# Editing a nanobody against a bacterial HicB antitoxin

The target was a bacterial type II toxin-antitoxin system HicB family antitoxin.

Target sequence: MRESDRYVKVVSWSEEDGCYVGMAPGLFSGGCHGDDQQAVFDELVQIVEEWIAHFNSRGEPLPPPTSGRIEQLLHLPAAE

Starting nanobody, numbered sequentially rather than by an antibody scheme: EVQLVESGGGLVQAGGSLRLSCVASGIIFNMKPMAWYRQPPGNERDWVATIVSRAFLWADSVKGRFTVSRDNAKNTLYLQMNSLEPEDTATYYCWDSKQEIWGQGTLVTVSS

Here is the predicted structure of the unmutated complex.
């Protein structure tokens, strides 16, 4: 289990941009984008790993883990 | 070997705008964490913003006024500074966290 597994990664279609966008709510703003959904997710995984390394290199604590909290992070109503 | 060269600094009146550039040599730029820092006169360097690919965070003091971006074809990182205030006066540095190197800095002076 990698530290990056503790952070939710989201890839979705953006009608405004006409491409897939990858984001990590609670970890950073923006992300990555592209025309291939799987490639966007692979790039997003790499971005999260580099970001965690960045926090560590600054001696900063990591943001709170987001895995298991996606409904709260996206402010979604409970399913059904 | 990596070198960072900042440019675009200068004297500007409060409320004005400047665009800083940081040109990196000889490395894969897209996934490398790059940051902007600034050192106000007589103070320590303060973090301004960090970018990896198109993912970014900003210091609260510049949120909404500064925009960070990159042009991978030119190995260039940009800092667009709008609504400048006298408190933004500082030497601005580009930082490569992987190589732990700084650029030489570019001075921004904001007058009232």

Every structure and every verdict on binding here came from computation, not experiment.

## L57R

This CDR2 mutant ranked better than the starting design and was carried forward. Leucine had rested against the target's W51 and F55. Arginine kept both contacts, reached target F28 and hydrogen-bonded to the backbone of target L27. Its long stem and polar tip probably suited aromatic rings beside exposed backbone, enough to offset losing the binder's W47 contact with target R58 and its T50 hydrogen bond to target H54.

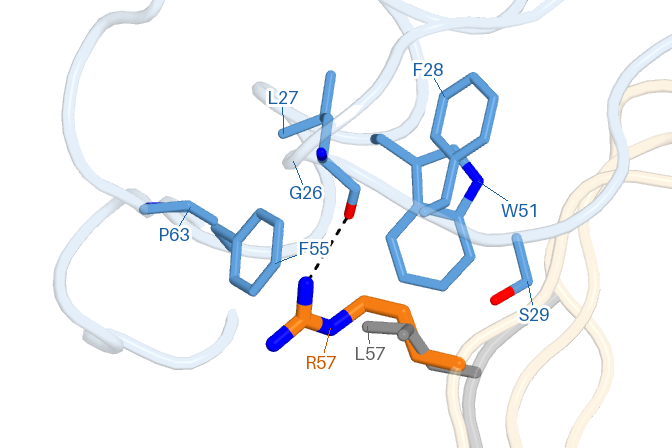
L57R near target L27, F28, W51 and F55, with the old side chain gray, the new one orange and the target blue. The close-ups each come from a single predicted structure, whose polar contacts are dashed; a bond that most other predictions lack is treated as absent in the text.

## S53G + R57Y + S97G

The mutant ranked far worse than the best design so far and could not be placed reliably. The binder's S53 had hydrogen-bonded to target E43, while its S97 only grazed target H54. Glycine has no hydroxyl to offer, and tyrosine may not have reproduced arginine's bond to the target's L27 backbone, but the effects could not be separated.

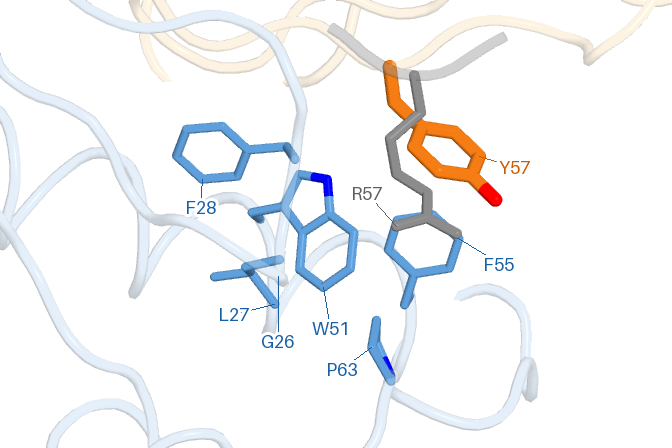
R57Y beside target L27, F28, W51 and F55.

## N30G + F56H + S97T

These edits ranked far worse, leaving the binding mode uncertain. In CDR1, N30 had hydrogen-bonded to target E43. In CDR2, F56 had lain against target S29 and paired with its backbone. Losing the amide or taking on a smaller, more polar ring could each have hurt.

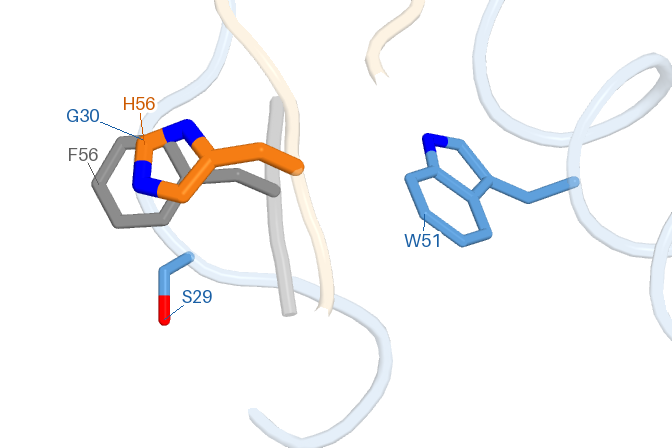
F56H beside target S29, G30 and W51.

## P33M

This CDR1 mutant was predicted to bind far more weakly, with no dependable placement on the target. Proline had sat against target E50. Among the neighbors it had here, a flexible methionine may not have made up for the loss of proline's backbone restraint.

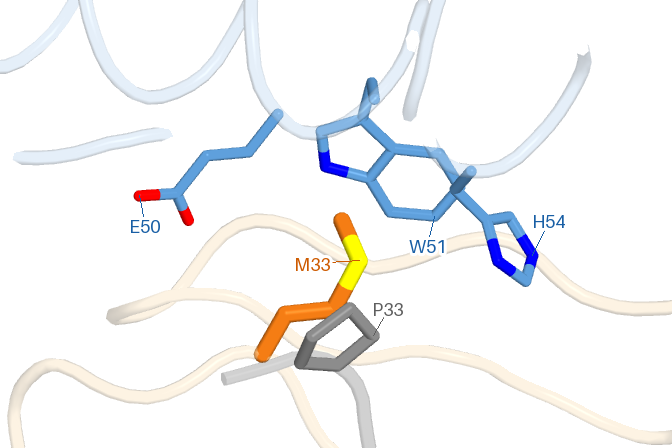
P33M near target E50, W51 and H54.

## V52P

The mutant ranked far worse and gave no trustworthy complex. Valine had touched the target's E50 and W51. Proline lacks an amide hydrogen and restricts the backbone, so it may have distorted the stretch of CDR2 that paired with the target's loop.

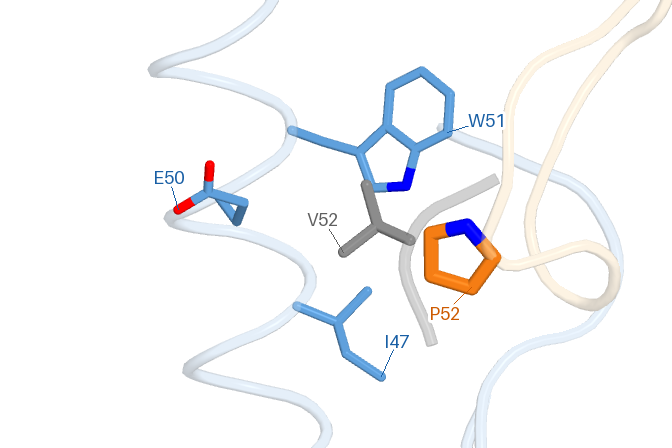
V52P, overlaid on the earlier design's pose, near target I47, E50 and W51.

## A55T + K98P

The pair ranked better and became the best design so far. In CDR2, alanine had touched target F28 and made a backbone hydrogen bond with target G31. Threonine lost that bond but nestled among the target's F28, G31 and I47 and hydrogen-bonded to its W51, plausibly because it offers both a methyl and a hydroxyl.

In CDR3, proline gave up lysine's salt bridge to target E50, and the binder's K32 took it over. Binder P33 now met target H54, while binder N30 and S53 lost their hydrogen bonds to target E43. Neither edit could be credited alone.

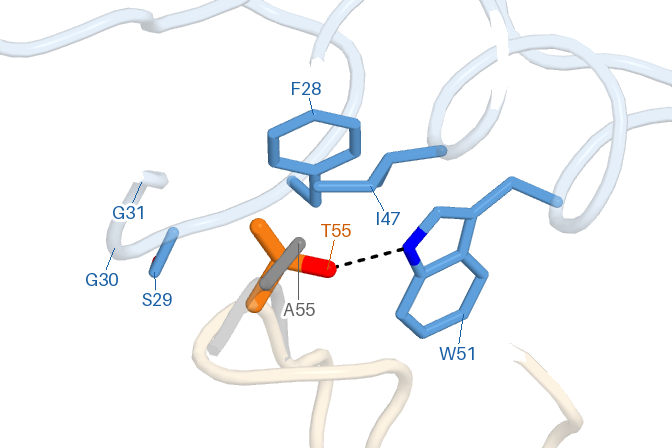
A55T among target F28, G31, I47 and W51.

## T50R + R54N + T55D

This CDR2 mutant ranked far worse, and its position on the target was unresolved. The binder's T50 and T55 had both contacted target W51, and its R54 had bonded to the target's H33 and G31 backbone. Putting charges at both threonine positions, beside an aromatic surface, was a plausible cause.

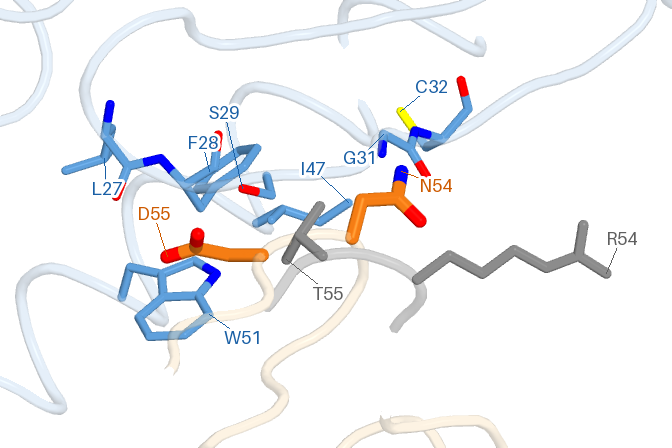
R54N + T55D, overlaid on the earlier design's pose, near target F28, G31, I47 and W51.

## P33Y + T50Y + T55G

Predicted binding was far weaker, and no convincing arrangement emerged. Tyrosines replaced compact residues that had touched the target's H54 and W51, while glycine removed the side chain that hydrogen-bonded to that tryptophan. Crowding, an unfilled gap or both may have been responsible.

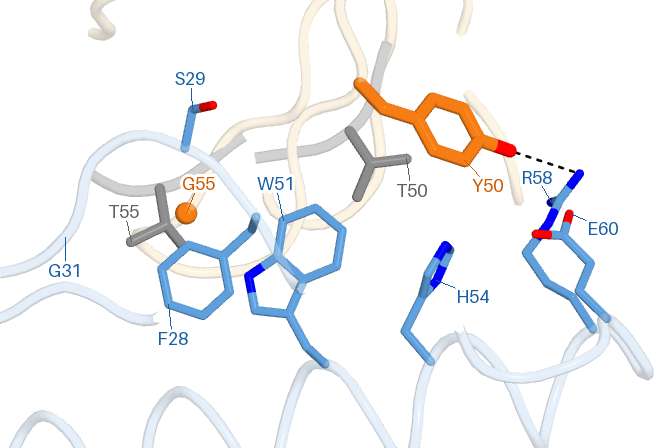
T55G + T50Y near target F28, G31, W51 and H54.

## P33M + S97D

The pair ranked far worse, without a reliable model of the complex. The binder's P33 had leaned on target H54, and its S97 had made no lasting contact. Aspartate might have been repelled by target E50, but methionine had already fared poorly without it.

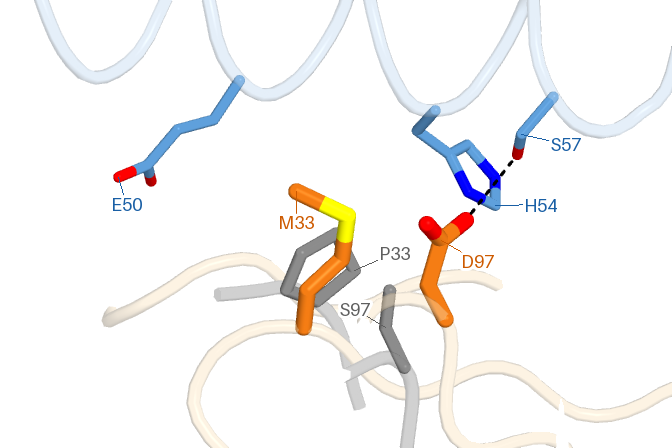
P33M + S97D near target E50, H54 and S57.

## S53K + R54G + W95H

This mutant was predicted to bind more tightly and became the best design so far. In CDR2, serine had touched target I47, whereas lysine reached target E43 and formed a salt bridge. Glycine gave up arginine's contacts with target H33 but kept the backbone hydrogen bond to target G31, which needs no side chain. In CDR3, histidine lost tryptophan's contact with target H54. The new charge pair was an appealing explanation, though no mutant isolated it.

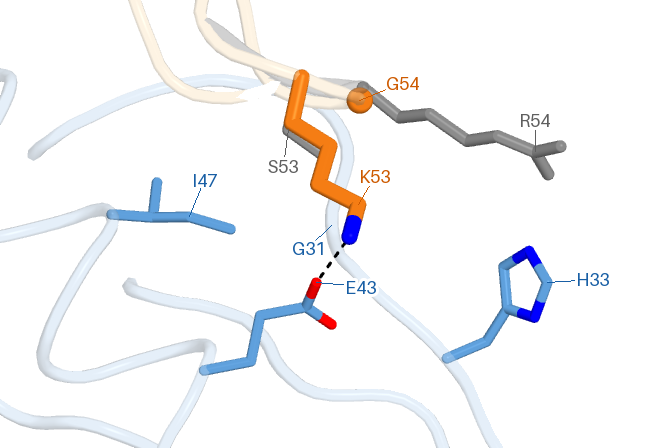
R54G + S53K beside target G31, H33, E43 and I47.

## K53L + T55L + F56P

The three CDR2 edits ranked far worse and left no credible docking arrangement. Leucines could supply neither the salt bridge to target E43 nor the hydrogen bond to target W51. Proline removed the ring lying over the target's S29 and G30 and may also have disrupted backbone pairing there.

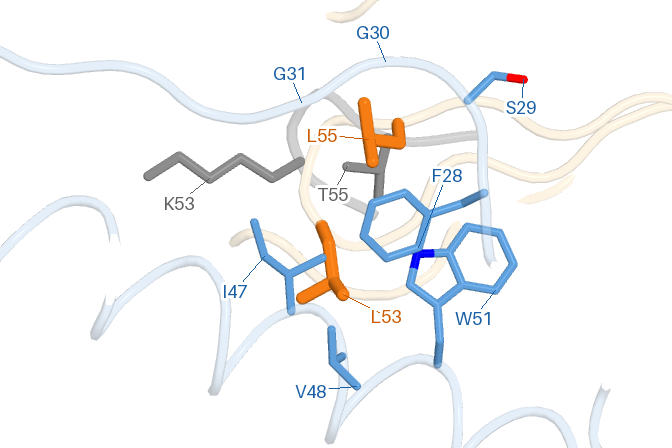
T55L + K53L, overlaid on the earlier design's pose, near target F28, G31, I47 and W51.

## M31A + F56L

This pair ranked far worse. In CDR1, methionine had covered the target's I47 and E50, but alanine only brushed E50. Leucine kept the backbone bond to target S29 yet lost phenylalanine's packing over target S29 and G30, and the salt bridge from binder K53 to target E43 disappeared. Backbone pairing apparently could not compensate for the thinner side-chain contact.

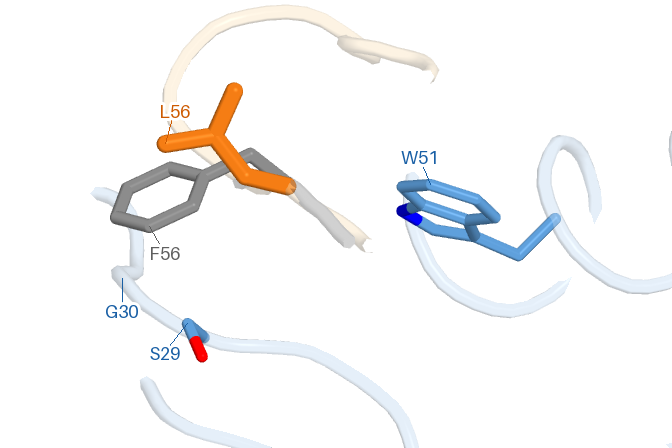
F56L beside target S29, G30 and W51.

## P33L

The mutant was predicted to bind far more weakly, although leucine touched target H54 just as proline had. The binder's M31 lost contact with target I47, hinting at a shift in CDR1, but the contacts did not explain so large a drop.

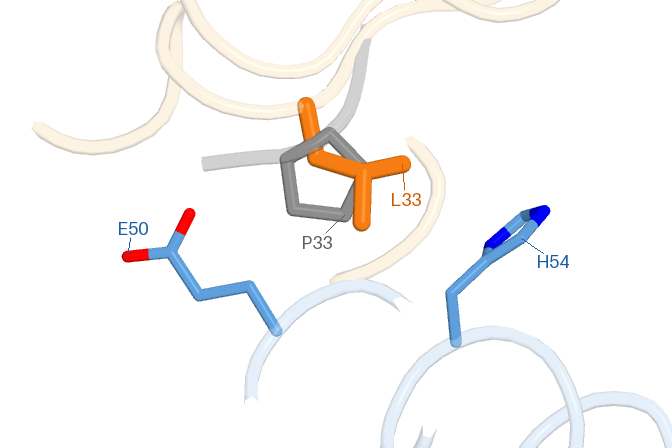
P33L beside target E50 and H54.

## F29I

This edit ranked far worse. Neither side chain at this CDR1 position made a persistent target contact, yet binder M31 again left target I47. The phenylalanine may have supported the loop from within, an indirect role the contacts could not confirm.

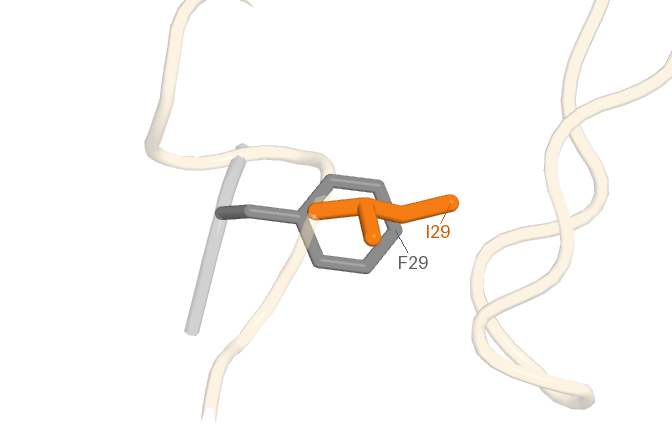
F29I, with no target residue close enough to be drawn.

## P33M + V52Y + F56Y

Together these edits ranked better and were carried forward. Proline had touched only target H54, whereas methionine spanned the target's E50, W51 and H54. Y52 extended valine's contact with target W51 to the target's I47 and E50, and Y56 preserved phenylalanine's backbone bond and packing. Some contacts were lost, including that of binder M31 with target I47.

Broader coverage of the target's helix probably helped. Since P33M had ranked far worse in earlier designs, its effect seemed to depend on the surrounding residues.

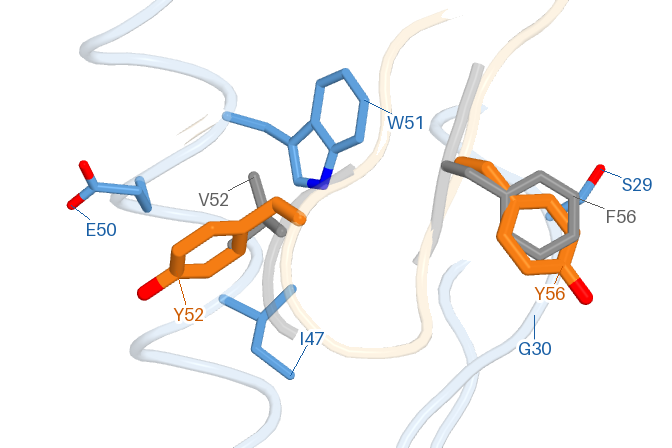
F56Y + V52Y near target S29, G30, I47, E50 and W51.

## T55A + H95W

Restoring these two starting residues ranked far worse. Alanine still touched the target's F28 and W51, but lost threonine's hydrogen bond to W51 and its contacts with target G31 and I47. Tryptophan lay against the target's H54 and R58, where histidine had only skimmed R58, and binder R57 lost contact with target F55. The added CDR3 contact apparently did not offset the losses in CDR2.

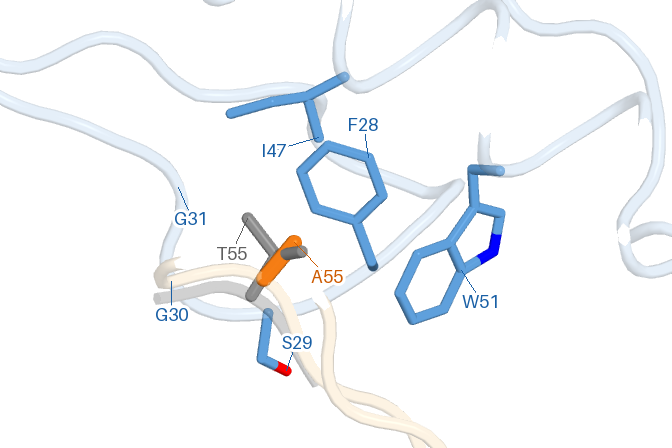
T55A among target F28, G31, I47 and W51.

## The best design and what the target wants

The best design carried P33M + V52Y + S53K + R54G + A55T + F56Y + L57R + W95H + K98P. It ranked far better than the start, with moderate confidence in its predicted interface.

Final sequence: EVQLVESGGGLVQAGGSLRLSCVASGIIFNMKMMAWYRQPPGNERDWVATIYKGTYRWADSVKGRFTVSRDNAKNTLYLQMNSLEPEDTATYYCHDSPQEIWGQGTLVTVSS

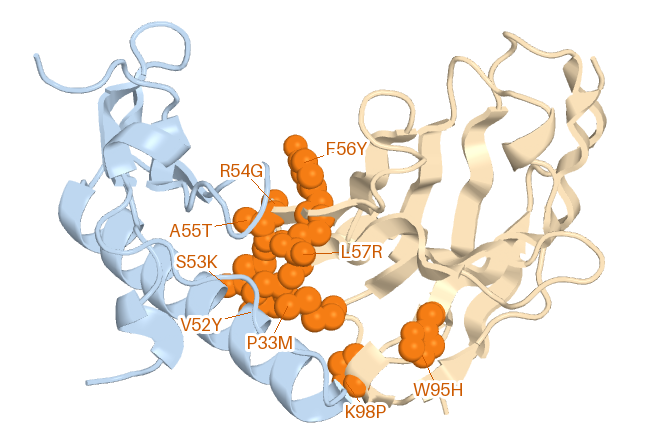
The final complex, with the target pale blue, the binder pale orange and the side chains that differ from the start as orange spheres.

The predictions favored an interface carried mainly by CDR2. Along the target's loop, binder G54 and Y56 paired with the backbone of target G31 and S29, and position 56 did best with phenylalanine or tyrosine. Binder position 55 favored threonine, small and able to hydrogen-bond to target W51. Position 57 favored arginine, lying along the target's aromatic rings and bonding to its L27 backbone, the only gain traced to a single edit.

On the target's helix, the models favored broad cover of I47, E50, W51 and H54 by binder M33 and Y52 together. Complementary charges surrounded this patch: binder K53 with target E43, binder K32 with target E50, and binder E100 with target R58, which also hydrogen-bonded to the binder's framework Y37.

The predictions argued against proline at binder position 52, replacing binder F29 with isoleucine, and swapping binder P33 on its own. Less certainly, because those edits came in groups, they disfavored bulky residues at binder position 50, giving up threonine at 55, and histidine, leucine or proline at 56.